# Side-chain requirements of a nanobody against wdr83

The target is WD repeat domain-containing protein 83 (wdr83) from Danio rerio.

Target sequence: MAFPQPRPQAPQLPQHLWRTVDCQQGAVRAVRFNADGNYLLTCGSDKSLKLWSVSRGTLLKTYSGHGYEVLDADGSYDNSQLCSCSSDKTVILWDVASGQVTRKLRGHAGKVNCVQFNEEATVMLSGSIDGTVRCWDTRSRRMEPIQILDESQDGISSLKVSEHELLTGSVDGRVRRYDLRMGQLQVDYIGSPITCVCFSRDGQCTLSSSLDSTVRLLDKSTGEMLGEYSGHVNKGYKLDCCLTDKDTHVLSCSEDGHVYYWDLVEGSLTLKLPVGKAVVQSLSFHPTEPRLLTSMEGRVQVWGAEPEDAAENES

Starting nanobody, numbered sequentially rather than by an antibody scheme: QVQLVETGGGLVQPGGSLRLSCTASGFTFSTYWMNWVRQAPGKGLEWLSGISTSGGSTSYADSVKGRFTISRDNAKNTLYLQMNSLQPDDTAVYFCARSEIYGDSHLGYFDYWGQGTQVTVSS

Folding the sequences together gives this model.
């Protein structure tokens, strides 16, 4: 008698509310897991950045220093540093433990929409409505960028870094992928203002969201469109999109108060998660677990694949 | 303080044209999306068009696509709406509105509005 073949299991999707955090930061413009998924960052319209324990739902530290709304943030791989960007046209590098500003970097001519460390946290990359991406050395006392990328014809809305590659999305309707070592640039024309970009977890695909209310999956090497996901509303906000921890589904925020899940391969809508009655502006997917962060107005919610009682017992 | 002032409204016959202007002050105009919104008598607010910071991207509601053209002059801090082929159901108060990063059809996301200019289309 041969052993039965294992049946494919339905992917576990974060659809059960585990926790609600009232951040008291005005509107939360962005929510981000740190690299290990144990902490989360909240970017407030009240000019604050806050760090929270995911498992306990407790505030760990508040970072004050921006002059206007905080629009994005990232944590270094070793949890020692944070970076943030703001409508005040600056990028700030923070020491996590002390809460002190290490560097306040000026040079962008407009709002800074996105910021990320490279994997080694030796560089911060920032993208601005001024149409530039700027690269900043985290270890140097130098206050000037080490590189400026100015190929975009309109504002930069999103960027992501993976190994030696930089992926950017622009209001000019183009997704750009830079090989930072070789100086090469691949351009993919979407045709509508880009709001978010990311790499697939296997690194073979790129995902983009745009103001035509469409999320697109492209083959990284050929630029061929592999999938197109719609039915949500994205017409006026920089909304986040992402892939699940195992690259099984595509997610997008929506202006109708839902997070949409589509099957990556088939493109069919799998789940329309009701978050609330306002714009779901930001989301972040856990690096390794089926766990989702959402922000809507001043509220952040943590979603898991199992009912809440396991999450409450972990505080 | 943020201020938006619309001008250029008036009475026009069906099939006619008007050009609206919105002069901005109190903020860095070139770093914001700008929008046109209207309110017809006895009706709710209707978003019409939006334009990116540089003017490189524009969007339009289906009701005005092909007839209205949004533009901006960042050196003059002025937003424009060219309205062609006007019909009586275009009669409304027209507002310019500032949006956060990517404003368009969700009216609750515009943070500053002008006082509006009346457009009346009748024979």
């Amino acid at each position: 008698m041969a052993f039965p073949q294992p049946r494919p299991q339905a992917p576990q999707l974060p659809q059960h509310l585990w926790r609600t955090v009232d951040c008291q930061q005005g509107a939360v413009r962005a929510v981000r897991f740190n690299a290990d998924g144990n902490y989360l960052l909240t970017c407030g319209s009240d000019k604050s950045l806050k760090l929270w324990s995911v498992s306990r739902g407790t505030l760990l530290k508040t970072y004050s220093g921006h002059g206007y709304e905080v629009l994005d943030a990232d944590g270094s791989y070793d949890n020692s540093q944070l970076c943030s960007c703001s409508s005040d046209k600056t990028v700030i590098l923070w020491d996590v433990a002390s809460g002190q500003v290490t560097r306040k970097l000026r040079g962008h001519a407009g709002k800074v929409n996105c910021v990320q460390f490279n994997e080694e946290a030796t560089v911060m990359l920032s993208g601005s409505i001024d149409g530039t991406v700027r690269c900043w050395d985290t270890r140097s006392r130098r206050m000037e960028p080490i590189q400026i990328l100015d190929e975009s014809q309109d504002g930069i809305s999103s960027l992501k870094v993976s190994e030696h590659e930089l992926l950017t999305g622009s209001v000019d309707g183009r997704v750009r992928r830079y090989d930072l070592r070789m100086g090469q640039l691949q351009v993919d024309y979407i045709g509508s203002p880009i709001t978010c970009v990311c790499f697939s977890r296997d690194g073979q695909c790129t995902l983009s969201s745009s103001l035509d209310s469409t999320v697109r999956l492209l083959d990284k090497s050929t630029g061929e469109m592999l999938g197109e996901y719609s039915g949500h509303v994205n017409k006026g906000y920089k909304l986040d999109c992402c892939l699940t921890d195992k690259d099984t589904h595509v997610l997008s925020c929506s202006e109708d108060g839902h997070v949409y899940y589509w099957d990556l391969v088939e493109g069919s809508l799998t789940l329309k998660l009701p978050v609330g009655k306002a714009v779901v502006q930001s989301l972040s997917f856990h690096p390794t677990e089926p766990r989702l962060l959402t922000s809507m107005e001043g509220r952040v919610q943590v979603w898991g694949a199992e009912p809440e009682d396991a999450a409450e017992n972990e505080s | 303080q943020v201020q938006l002032v619309e001008t250029g409204g008036g009475l026009v016959q069906p099939g006619g044209s008007l050009r609206l202007s919105c002069t901005a002050s109190g903020f860095t105009f070139s770093t914001y999306w700008m929008n046109w919104v209207r309110q017809a008598p006895g009706k709710g607010l209707e978003w019409l068009s939006g334009i990116s910071t540089s003017g490189g991207s524009t969007s339009y509601a289906d009701s005005v696509k092909g007839r209205f053209t949004i533009s901006r002059d960042n050196a003059k801090n002025t937003l424009y709406l060219q309205m062609n082929s006007l019909q009586p159901d275009d009669t409304a108060v027209y507002f310019c509105a500032r949006s956060e990063i990517y404003g368009d059809s969700h009216l609750g996301y515009f943070d500053y509005w002008g006082q509006g200019t009346q457009v009346t289309v009748s024979s």

All structures and outcomes described here are computed predictions that no measurement has verified.

## The CDR3 loop

The first mutant carries Y102Q and Y109I, and its predicted binding is as poor as that of the starting design. The edits replace CDR3 tyrosines with a polar amide and a branched hydrocarbon. Neither sequence can be placed reliably on the target, so no contacts explain the result, and the starting design remains the parent sequence.

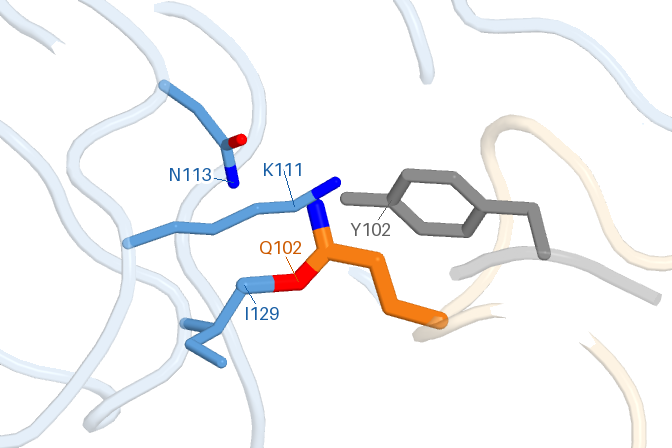
Y102Q near target Lys111, Asn113 and Ile129, with the old binder laid onto the new pose, the old side chain gray, the new one orange and target residues blue. The close-ups each come from a single predicted structure, whose polar contacts are dashed; the text goes by what most predictions agree on, which may be fewer bonds.

Under H106Y and Y109V, the expected affinity does not move. Adding a tyrosine at one CDR3 position while removing it at another still leaves the nanobody without a defined binding mode, and neither edit is kept.

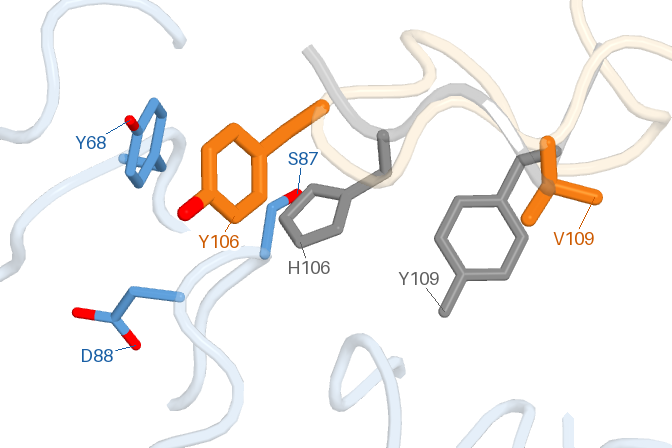
H106Y and Y109V near target Tyr68, Ser87 and Asp88, with the old binder superimposed on the new pose.

## CDR2 and its neighbouring loops

With T53Y and H106Y, the binder is predicted to outperform the parent sequence. A credible pose emerges, in which Tyr53 of CDR2 lies against target Ile129, Asp154 and Val171, while binder Tyr106 makes no lasting contact. The edits are not tested separately, but the contacts suggest that an aromatic ring at position 53 covers hydrophobic surface beyond the reach of threonine. Both edits are carried forward.

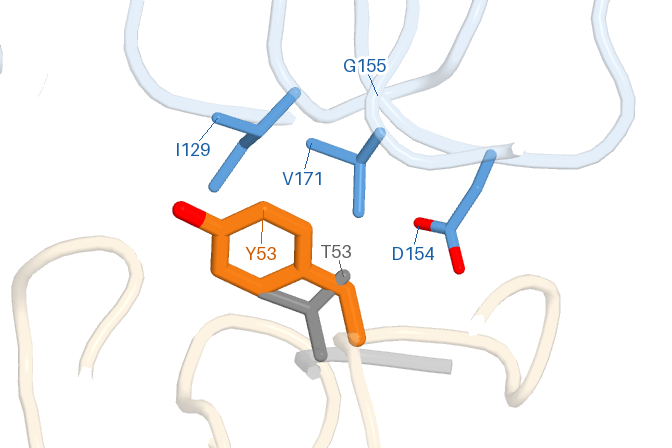
T53Y beside target Ile129, Asp154, Gly155 and Val171.

The next mutant combines T31V, S52R and S57K, and its modelled binding is weaker than that of the parent sequence. Before the edits, binder Thr31 touches target Ile129, binder Ser52 hydrogen-bonds to target Asp154, and binder Ser57 rests on target Val171. Afterwards the pose is uncertain. Long, positive side chains may not fit where the serines sit, even near an aspartate, although the valine could also contribute. The edits are discarded.

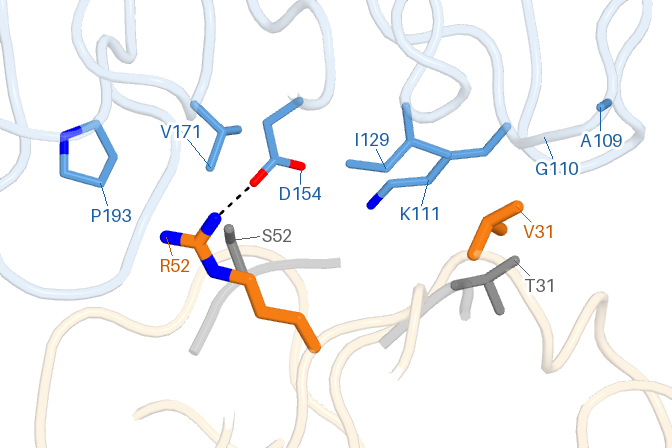
T31V and S52R with target residues including Ile129, Asp154 and Val171.

Under G56N, I101K and G103T, the computed affinity moves downward. In the parent sequence, the Gly56 backbone hydrogen-bonds to target Asp154, Ile101 leans on target Tyr237, and Gly103 grazes target Gly236. The mutant has no dependable placement and is set aside. A charge at a hydrophobic contact is one plausible cause, and the loss of glycine flexibility is another.

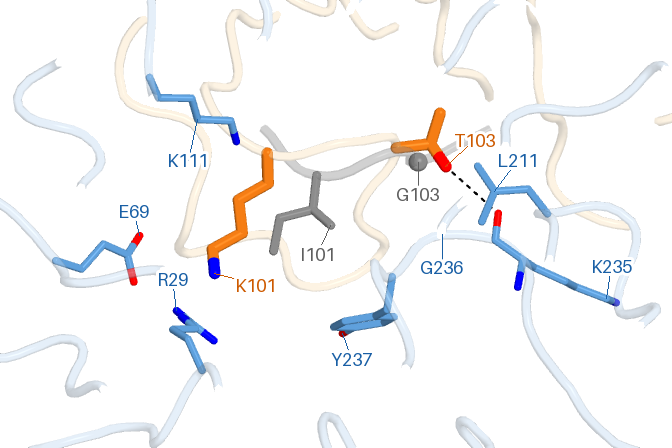
I101K and G103T with target residues including Lys235, Gly236 and Tyr237.

## Contacts across the three loops

Carrying T31E, I101F and Y106H, the binder far outperforms the parent sequence in predicted binding. In CDR1, Glu31 keeps the contact with target Ile129 and adds a salt bridge to target Lys89, which neutral threonine cannot form. In CDR3, Phe101 extends the contact with target Tyr237 to Thr195 and Lys238, and Tyr109 now meets target Lys235. Binder position 106 still has no steady partner. Charge pairing and broader packing may both help, and all three edits enter the parent sequence.

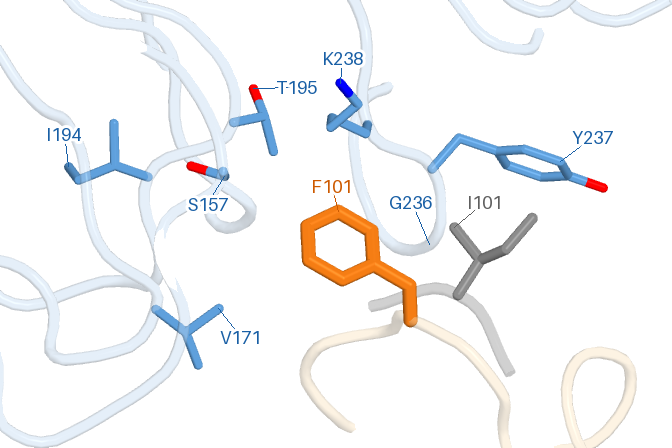
I101F among target residues including Thr195, Tyr237 and Lys238.

The Y53N mutant is assessed next, and its predicted binding is far weaker than that of the parent sequence. The ring that lay against target Ile129, Asp154 and Val171 is gone, and the nanobody no longer settles on the target. This single edit isolates the importance of binder Tyr53, which is retained. Asparagine is probably too short and polar to cover the same patch.

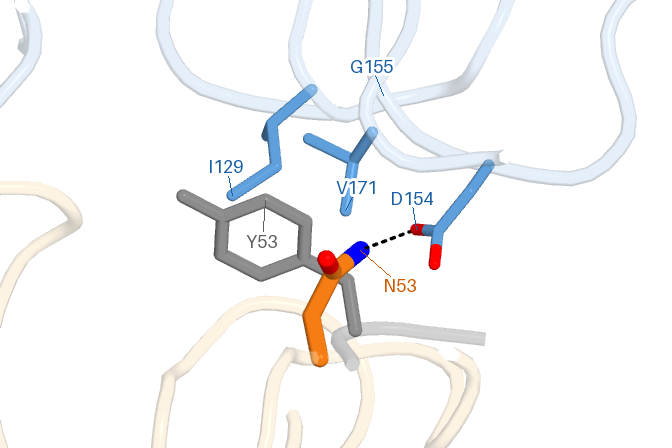
Y53N beside target Ile129, Asp154, Gly155 and Val171.

Under E31T, F101L and H106P, the expected affinity falls steeply. The edits remove the charge paired with target Lys89 and the ring against target Thr195, Tyr237 and Lys238. Binder His106 has no persistent contact to lose, but proline could distort its loop. With no trustworthy pose for the mutant, these effects cannot be separated, and the parent sequence stands.

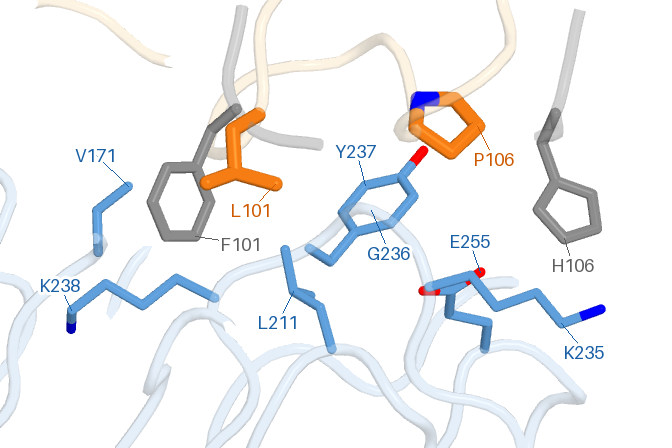
F101L and H106P with target residues including Leu211, Tyr237 and Lys238.

With E31T, S99D and F101I, the binder is predicted to underperform the parent sequence by a wide margin. It again gives up the salt-bridging Glu31 and the Phe101 ring, and it acquires a charge at position 99, where serine made no stable target contact. No clear pose remains. Since binder Thr31 and Ile101 were compatible with a pose earlier, Asp99 may add a penalty of its own. None of the edits is kept.

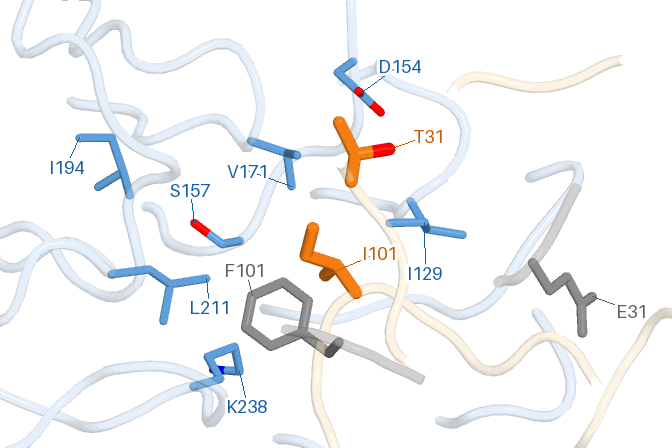
F101I and E31T with target residues including Ile129, Val171 and Lys238.

For the mutant pairing F101I with Y102F, modelled binding is slightly stronger than that of the parent sequence. Binder Tyr102 only brushed target Leu211, Lys235 and Gly236, whereas Phe102 nestles against target Ser157, Val171, Leu211, Tyr237 and Lys238. Binder Ile101 lies on target Gly236 and Tyr237. Losing the hydroxyl may make the ring easier to bury, and a smaller neighbour may give it room.

In exchange, binder Ser54 loses hydrogen bonds to target Asp154 and the Gln153 backbone, and binder Tyr109 leaves target Lys235, which may explain why the gain is small. Both edits are carried forward.

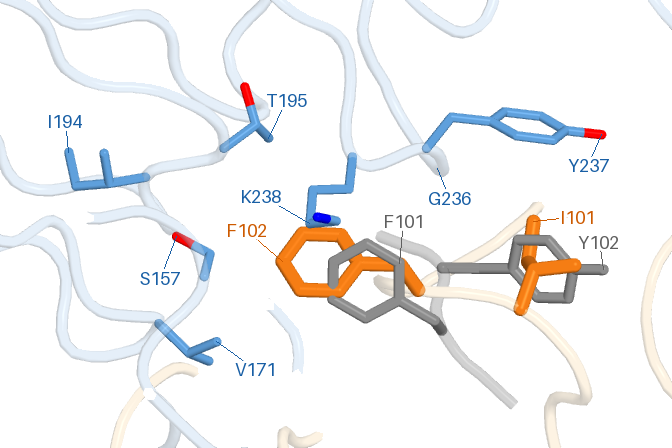
Y102F and F101I near target Ser157, Val171, Tyr237 and Lys238, with the old binder superimposed on the new pose.

## The surface around target Ile129 and Asp154

Under T28D and Y53S, the computed affinity drops sharply. Binder Thr28 has no regular contact, whereas Tyr53 covers target Ile129 and Val171, and the mutant cannot be positioned with confidence. An effect of Asp28 is not excluded, but the result agrees with Y53N in suggesting that a small polar residue cannot replace the ring. The parent sequence is unchanged.

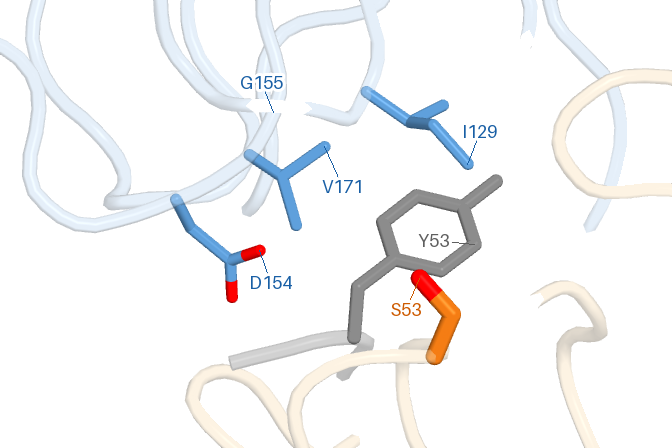
Y53S beside target Ile129, Asp154, Gly155 and Val171.

With E31T and G56S, the binder underperforms the parent sequence in predicted binding. Its Thr31 still touches target Ile129 but cannot pair with Lys89. Its Ser56 hydrogen-bonds to target Asp154, as the glycine backbone did, and also meets Asp172. Elsewhere in the binder, Ser54 regains its hydrogen bonds and Glu100 pairs with target Lys111, while Trp33, Tyr53 and Gly55 lose contacts with target Pro193, Val171 and Asp154, respectively. The gains apparently do not offset the losses, and both edits are dropped.

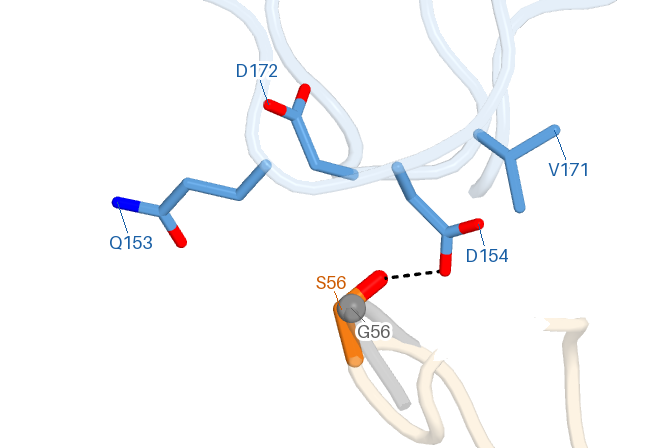
G56S beside target Gln153, Asp154, Val171 and Asp172.

When E31T is assessed alone, the expected binding is weaker than that of the parent sequence. Contact with target Ile129 survives, but the salt bridge to Lys89 does not. Other contacts shift: binder Phe102 trades target Tyr237 for Ile194, the binder Gly103 backbone bonds to target Arg29 and Gly236, and binder Ser57 leaves target Pro193. This mutant isolates the benefit of Glu31, most plausibly its charge pairing, and the glutamate stays.

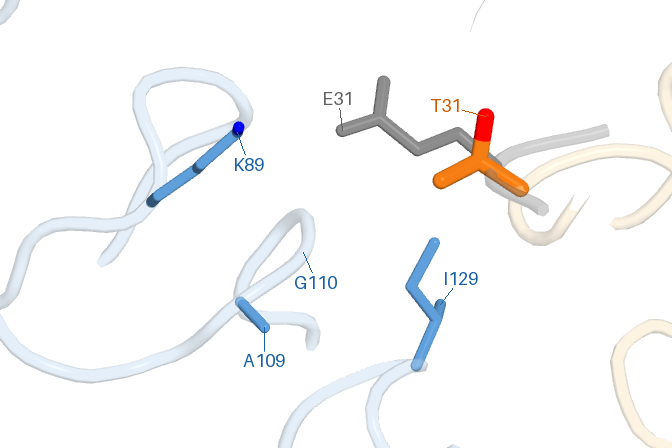
E31T beside target Lys89, Ala109, Gly110 and Ile129.

Under G56Y and D104L, the predicted affinity barely moves. In place of the glycine backbone bond to target Asp154, binder Tyr56 lies along target Gln153, Asp154 and Asp172 and hydrogen-bonds to Arg174. Binder Leu104 meets target Gly236, whereas the aspartate only skimmed Lys235, and binder Ser54 recovers its hydrogen bonds. However, binder Gly55, Ser57 and Ile101 lose contacts, and binder Glu100 approaches the like-charged target Glu69. These changes appear to cancel, and the edits are not adopted.

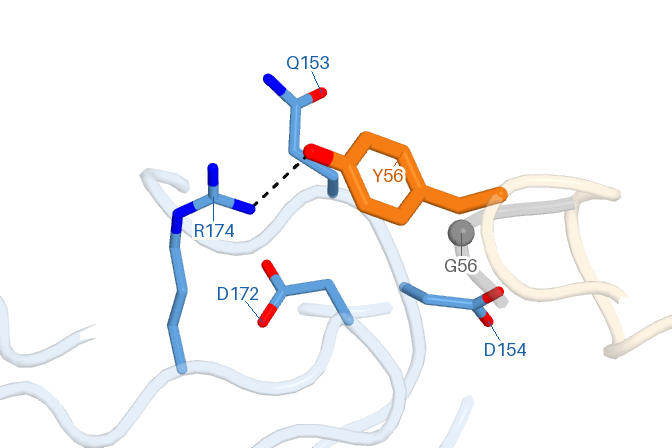
G56Y beside target Gln153, Asp154, Asp172 and Arg174.

## The interface as a whole

The best design differs from the start by T31E, T53Y and Y102F. It is predicted to bind far better, with moderate confidence in the modelled interface.

Final sequence: QVQLVETGGGLVQPGGSLRLSCTASGFTFSEYWMNWVRQAPGKGLEWLSGISYSGGSTSYADSVKGRFTISRDNAKNTLYLQMNSLQPDDTAVYFCARSEIFGDSHLGYFDYWGQGTQVTVSS

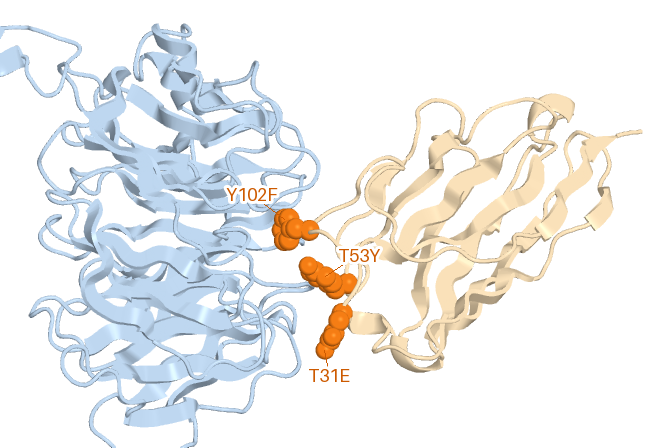
The final complex, with the target pale blue, the binder pale orange and the side chains changed from the start as orange spheres.

The predictions favor an aromatic side chain at binder position 53, where tyrosine covers target Ile129 and Val171, and an acidic one at position 31, where glutamate reaches target Lys89. Single edits support both preferences. More tentatively, they favor binder Phe102 against the target surface around Val171, Leu211 and Tyr237, with hydrophobic Ile101 beside it.

Around these positions, binder Trp33 and Ser57 meet target Val171 and Pro193, while binder Ser52 and the backbone of residues 54 to 56 hydrogen-bond to target Asp154. Position 56 appears to tolerate tyrosine, though without evident gain.

The predictions disfavor small polar residues at binder position 53 and loss of the negative charge at 31. Positive residues at 52, 57 and 101, aspartate at 99 and proline at 106 also warrant caution, although each is tested only alongside other edits.